Designing a minibinder for a Castellaniella DUF2294 protein

The target is a DUF2294 domain-containing protein from an unclassified Castellaniella.

Target sequence: MAQEKCKTLGELKQALTRDYNAINSRLFATGVVTLKIDIVDEKIFMLAVHKRVVPLQIVSEQSALVADIADYYLVRLFKSQFKEILTKNYQFEVSSIFKDYDRDDELSSTLVLLKKEVQTYLH

Starting binder sequence: DDDDDDDDEEEEQERMLRMVILIVEAIGVKFLGGNGGVSRSDLEEVISVLEALLEHLEEQIEDFEENREEARFVIRLIKYVIKRLRRKLERLSQ

Co-folded model of the target and the binder:
Amino acid sequence: MAQEKCKTLGELKQALTRDYNAINSRLFATGVVTLKIDIVDEKIFMLAVHKRVVPLQIVSEQSALVADIADYYLVRLFKSQFKEILTKNYQFEVSSIFKDYDRDDELSSTLVLLKKEVQTYLH
Amino acid sequence: DDDDDDDDEEEEQERMLRMVILIVEAIGVKFLGGNGGVSRSDLEEVISVLEALLEHLEEQIEDFEENREEARFVIRLIKYVIKRLRRKLERLSQ
């Protein structure tokens, strides 16, 4: 079991970037073009540019309905896997994770709300 | 450099097959799971999407060397889900 012992917000952002990219590669099958992380109080905001692989492009060309269903499913899987990492590896007390993907602009937003200020979880 | 090209192609195939599996899972959960009502037109639209994915994989089957067995499995999975959706569509017609 890996444990994250981050001393600074900078170290935390680097660790979160690695974990975000790992889940994203596993679920969306592409790398993240850019990822920006802002931390304020109990909030971790992540904004990323994600490209879509060919199967998702085929779905989107054929049916917006099916594309929405696929995107919703992938977002739910991401939130579940990310929450597990935050809880187990960072010992964060996660209140909520909000995530949305804009397939037209290829943008993903993720907001993690913790029960306490993020600084209180640093070592 | 040539070794990198071979690894990249296999990785791209693996990623593509994994995404197809996830799309099929999403479809199964939404249209074959639970008690939710599903319209005839939605079922027809989903079947059309699955047929497009199936055609894409079948056109590339000979390109899958290391991943061919997984590709065959994914093709069988798509065909199975199409069969299930068509049965559901028939029930709605009655």

All structures and changes in binding described here are computed predictions, not measurements.

1. In the starting binder, our first template, Arg18 hydrogen-bonds to the backbone of target Arg26. Binder Glu25 hydrogen-bonds to target Tyr73, which Ala26 also touches. Would p.Arg18Ala, p.Glu25Asp and p.Ala26Ile together be a gain or a loss for binding?

Prediction: A large loss. Ile26 still meets Tyr73, but Ala18 and Asp25 make no lasting target contact. Shortening these two side chains removes their hydrogen bonds, and isoleucine may crowd the tyrosine, though no replacement can be singled out.

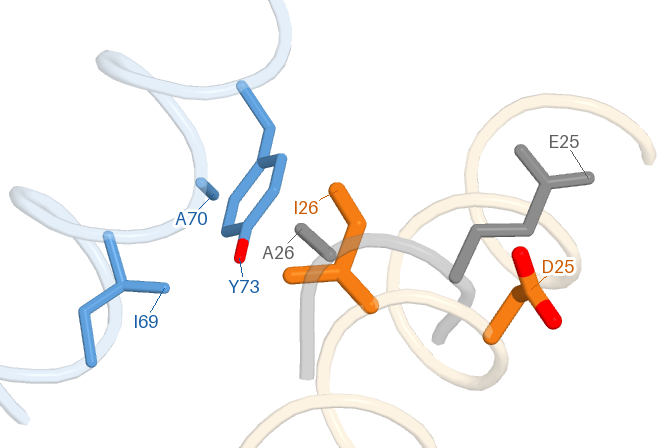
Binder p.Ala26Ile and p.Glu25Asp near target Ile69, Ala70 and Tyr73, with old side chains gray, new ones orange and target residues blue. The close-ups each come from a single predicted structure, whose polar contacts are dashed; only those that persist from model to model count as bonds in the text.

2. In the binder's first helix, Leu22 rests against target Leu27 and Leu74, Glu25 bonds to target Tyr73, and Val29 grazes that ring. Determine whether binding rises after p.Leu22Arg, p.Glu25Leu and p.Val29Leu.

Prediction: No, it falls sharply. The binder can no longer be placed reliably, so its new contacts are unknown. Putting a charge among leucines and removing a hydrogen-bonding group are both plausible causes.

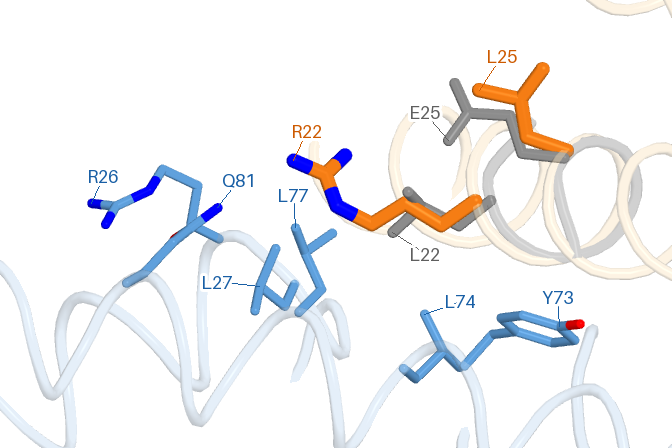
Binder p.Leu22Arg and p.Glu25Leu near target Leu27, Tyr73, Leu74 and Leu77.

3. His56, in the binder's second helix, touches target Ile58. Does the p.His56Trp variant hold on to the target more tightly?

Prediction: Seemingly yes. Tryptophan keeps the Ile58 contact and also reaches target Val54 and Pro55. Its broader ring probably buries more of this nonpolar patch than histidine can. This variant becomes the template.

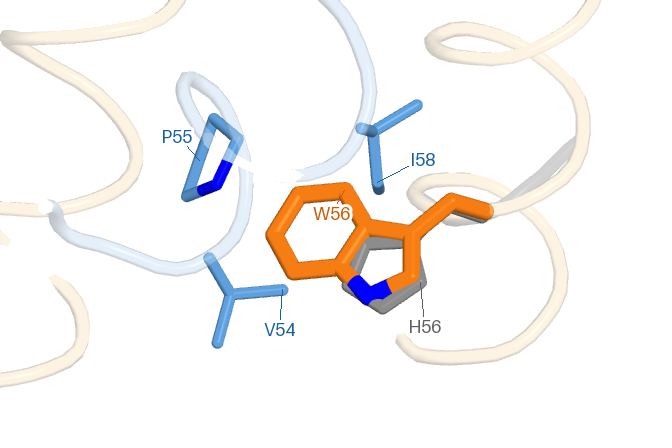
Binder p.His56Trp with target Val54, Pro55 and Ile58.

4. Asp42, in the binder's second helix, lies against target Leu65. Does p.Asp42Ala undermine what the template already does well?

Prediction: No, it keeps pace. Alanine only brushes Leu65, suggesting that the original contact contributes little. A carboxylate cannot bond to a leucine side chain, so there may be little to lose. The template keeps Asp42.

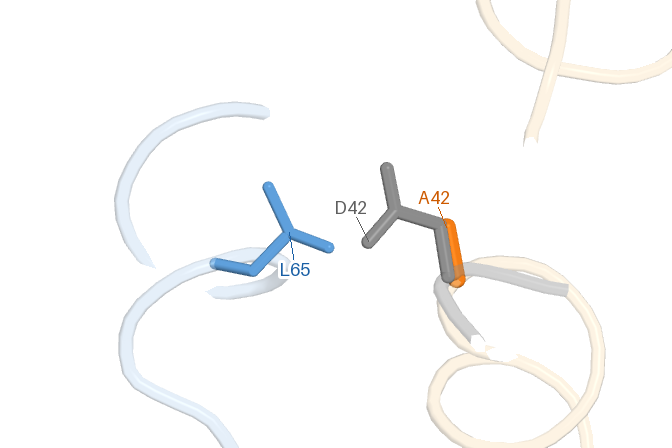
Binder p.Asp42Ala beside target Leu65.

5. In the binder's first helix, Asp5 has no stable target contact, Met19 sits among target Phe28, Val53, Pro55, Leu56 and Leu74, and Val29 skims target Tyr73. Could you please tell me whether a variant with p.Asp5Glu, p.Met19Val and p.Val29Glu loses or gains affinity relative to the template?

Prediction: It gains affinity. Glu29 lies against Tyr73 and forms a salt bridge with target Arg76. Val19 gives up Pro55 and Leu74 but adds target Ala29, while Glu5 makes no lasting contact. The charge pair is an appealing explanation, and compact valine may also fit well, but their effects are not separated. All three replacements enter the template.

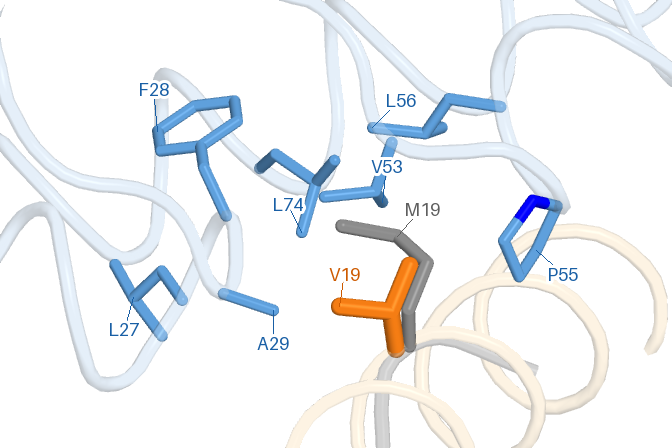
Binder p.Met19Val among target Phe28, Ala29, Val53, Pro55, Leu56 and Leu74.

6. Glu45, in the binder's second helix, hydrogen-bonds to target Ser63 and touches target Leu65. Good or bad for binding: p.Glu45Asp?

Prediction: Neither good nor bad. The shorter aspartate loses the bond and only grazes target Ser63 and Val66. Meanwhile, binder Ser48 gains a hydrogen bond to target Gln62, which may compensate. Glu45 stays.

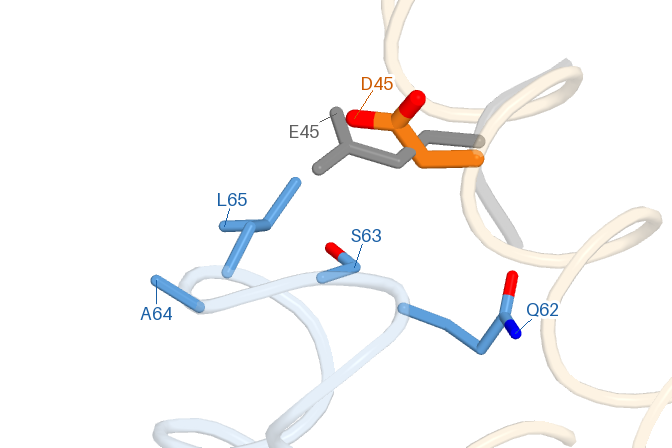
Binder p.Glu45Asp near target Gln62, Ser63 and Leu65.

7. In the current template, first-helix Arg15 leans on target Ala29. Would p.Arg15Phe be a gain or a loss for binding?

Prediction: A loss. Phenylalanine still touches Ala29, but binder Val19 no longer does. A wholly nonpolar ring may suit this spot less well than a side chain with a polar tip. Arg15 is retained.

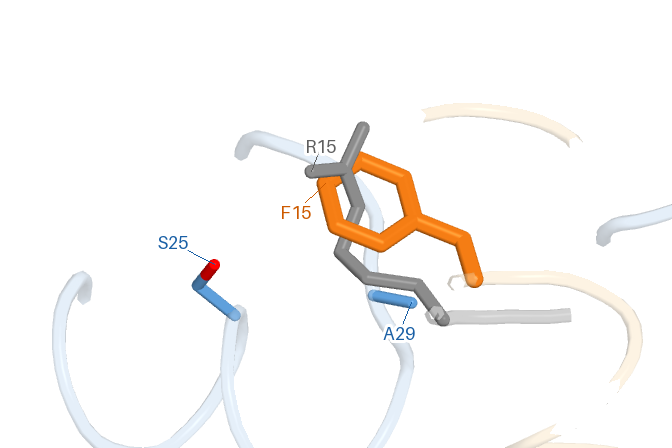
Binder p.Arg15Phe near target Ser25 and Ala29.

8. Val49, in the binder's second helix, nestles against target Val59, Gln62 and Val66. Determine whether binding rises after p.Val49Ala.

Prediction: No, it falls. Alanine reaches only Val66, and binder Leu53 also loses touch with Val59. Removing the branches probably leaves a gap, which new contacts from binder Arg15 and Ala26 do not offset. Val49 remains.

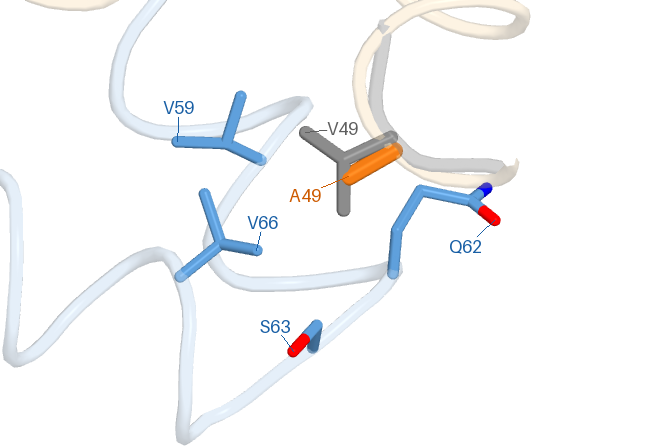
Binder p.Val49Ala with target Val59, Gln62, Ser63 and Val66.

9. Ala26, in the binder's first helix, sits against target Tyr73. Does the p.Ala26Asn variant hold on to the target more tightly?

Prediction: Seemingly not; its grip loosens greatly. Asparagine still touches Tyr73, but binder Glu25 loses its hydrogen bond and contact with that residue, and binder Ile27 parts from target Val66. The likely problem is room: a larger side chain may push its neighbours off the target. That would also fit the isoleucine in trial 1. Ala26 stays.

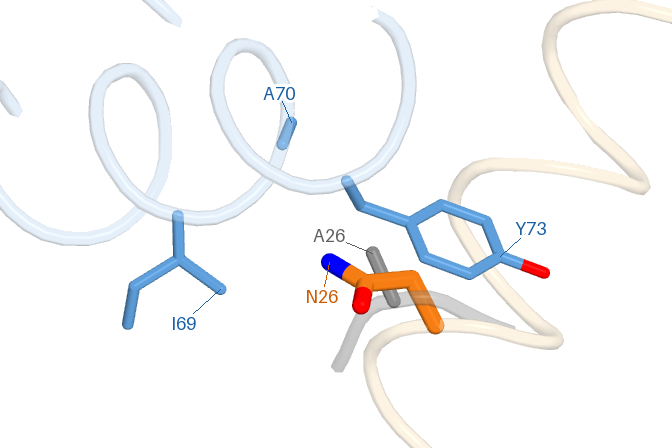
Binder p.Ala26Asn near target Ile69, Ala70 and Tyr73.

10. Binder Glu25 bonds to target Tyr73, binder Phe31 touches target Ile69, and binder Trp56 covers target Val54, Pro55 and Ile58. Do p.Glu25Asp, p.Phe31Ser and p.Trp56Tyr undermine what the template already does well?

Prediction: Yes, they undermine it severely. No trustworthy bound arrangement emerges. Each replacement shrinks a contacting side chain, so several parts of the interface may weaken at once, in unknown proportions. None is carried forward.

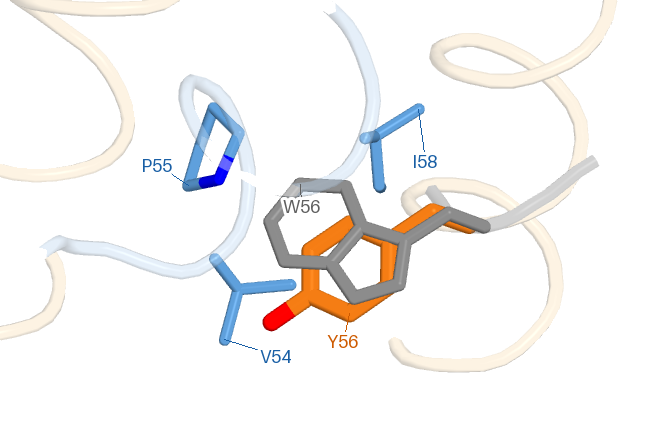
Binder p.Trp56Tyr with target Val54, Pro55 and Ile58.

11. Binder Val49 again starts against target Val59, Gln62 and Val66. Could you kindly say whether the p.Val49Thr variant loses or gains affinity relative to the template?

Prediction: Neither gain nor loss. Threonine keeps all of these partners, and binder Ala26 adds a contact with target Ile69. Threonine has nearly the shape of valine, so the contrast with alanine suggests that filling the space matters more than being wholly nonpolar. The template keeps valine.

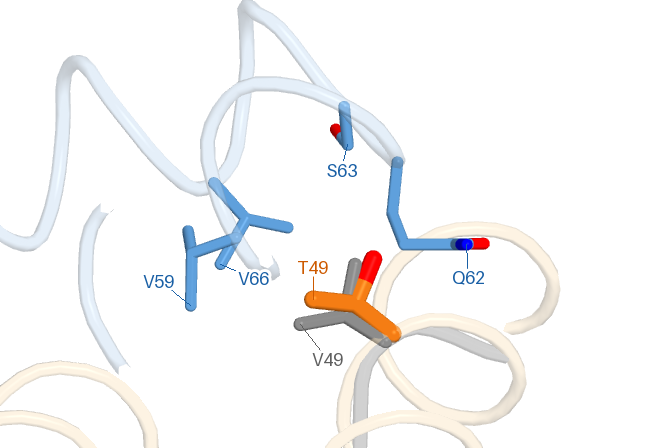
Binder p.Val49Thr with target Val59, Gln62, Ser63 and Val66.

12. Binder Arg15 still has target Ala29 as its partner. Good or bad for binding: p.Arg15Tyr?

Prediction: Neither good nor bad. Tyrosine touches target Ser25 and Arg26 as well as Ala29, while binder Met16 takes over from Val19 in contacting target Val53. Since phenylalanine fares worse, the hydroxyl may be what makes a ring tolerable here, although no hydrogen bond from it is seen. Arg15 stays.

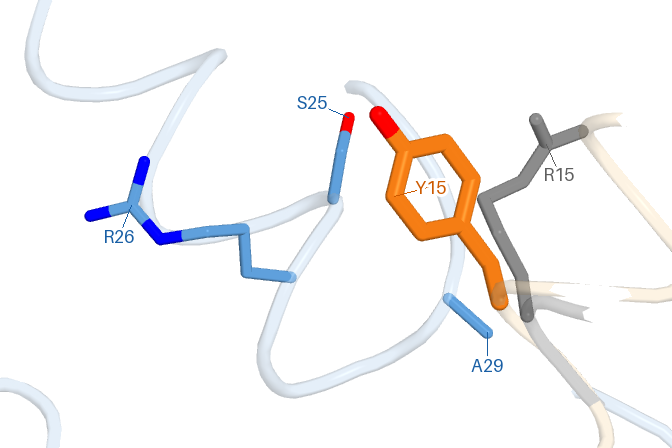
Binder p.Arg15Tyr near target Ser25, Arg26 and Ala29.

13. In the current template, first-helix Arg18 only skims target Ser25 and Arg26. Would p.Arg18Glu be a gain or a loss for binding?

Prediction: Neither one. Glutamate makes no persistent contact, even with the oppositely charged Arg26 nearby. This position probably lies too far toward the rim for its charge to matter. Arg18 is kept.

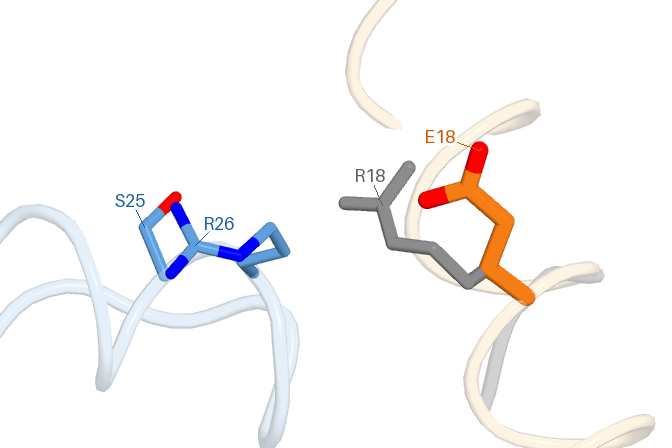
Binder p.Arg18Glu near target Ser25 and Arg26.

14. Binder Leu22 lies against target Leu27 and Leu74. Determine whether binding rises after p.Leu22Tyr.

Prediction: No, it stays flat. Tyrosine keeps both partners and adds target Tyr73 and Leu77, while binder Ala26 reaches target Ile69. The site appears to have room for a ring, but the contacts do not explain why wider coverage brings no benefit. Leu22 remains.

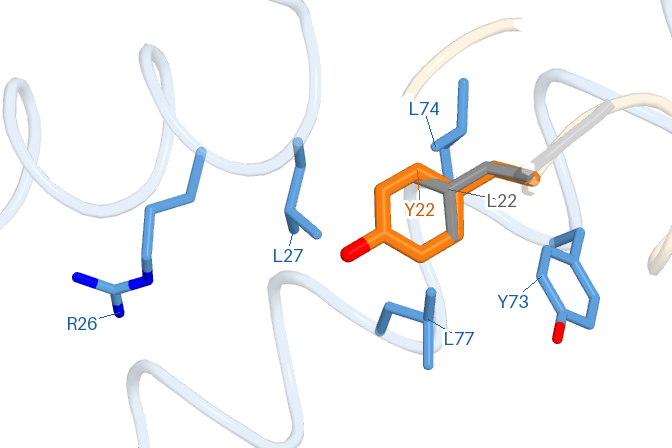
Binder p.Leu22Tyr among target Leu27, Tyr73, Leu74 and Leu77.

15. Binder Val19 touches target Phe28, Ala29, Val53 and Leu56. Binder Ile27 meets target Val66, and binder Leu53 meets target Pro55, Ile58 and Val59. Does a variant with p.Val19Met, p.Ile27Phe and p.Leu53His hold on to the target more tightly?

Prediction: Seemingly not; its grip loosens greatly, and the binder's position becomes uncertain. Met19 is accommodated in the starting design, so suspicion leans toward a bulky ring at 27 or a polar one at 53, though neither is tested alone. The template is unchanged.

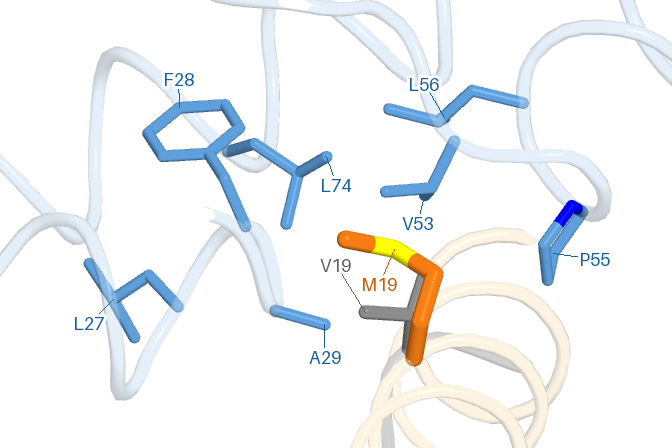
Binder p.Val19Met among target Phe28, Ala29, Val53, Pro55, Leu56 and Leu74.

16. Ile23, in the binder's first helix, rests against target Pro55, Leu56 and Val59. Does p.Ile23Val undermine what the template already does well?

Prediction: No, it keeps pace. Valine makes only light contact with target Leu56, Val59 and Ala70. The surrounding nonpolar residues may hold the helix well enough to spare one carbon. Ile23 stays.

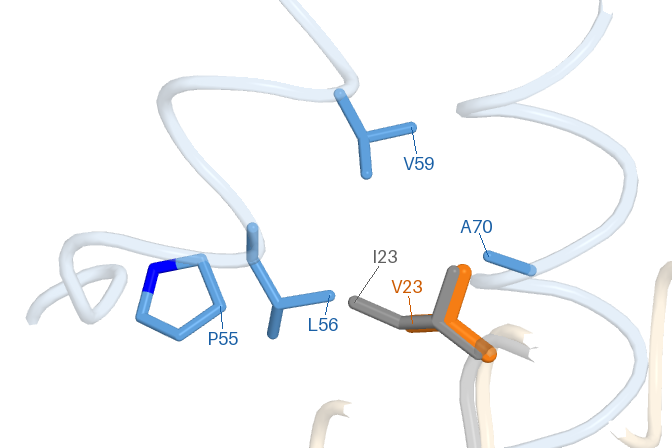
Binder p.Ile23Val near target Pro55, Leu56, Val59 and Ala70.

The best design overall is the template from trial 5, carrying p.Asp5Glu, p.Met19Val, p.Val29Glu and p.His56Trp. It is predicted to bind better than the starting design, and its interface is modelled with confidence.

Final binder sequence: DDDDEDDDEEEEQERMLRVVILIVEAIGEKFLGGNGGVSRSDLEEVISVLEALLEWLEEQIEDFEENREEARFVIRLIKYVIKRLRRKLERLSQ

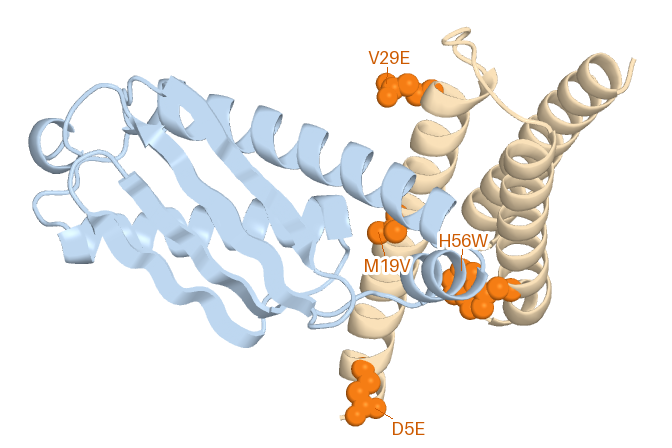
The whole final complex, with the target pale blue, the binder pale orange and side chains that differ from the start as orange spheres.

For this target, the predictions favor two helices presenting a mostly nonpolar face. Binder Val19, Leu22, Ile23 and Ile27 cover the surface around target Leu27, Phe28, Leu56, Val66 and Leu74, with tyrosine tolerated at 22 and valine at 23. On the second helix, position 49 needs the branched bulk of valine or threonine, and Leu53 lies against target Pro55, Ile58 and Val59. Tryptophan at 56, spanning target Val54, Pro55 and Ile58, is the one replacement predicted to help on its own.

Around target Tyr73, the predictions favor a small alanine at binder position 26, flanked by Glu25 for the hydrogen bond and Glu29 for the salt bridge to target Arg76. The evidence for both glutamates comes only from combined replacements. Binder positions 18, 42 and 45 appear forgiving, while 15 accepts arginine or tyrosine.

The replacements to avoid, by these predictions, are asparagine at binder position 26, alanine at 49 and phenylalanine at 15. Combined trials also counsel caution about isoleucine at 26, changing Glu25, shrinking Phe31, enlarging Ile27, and placing charged or polar side chains such as arginine at 22 or histidine at 53 against the target's nonpolar surface.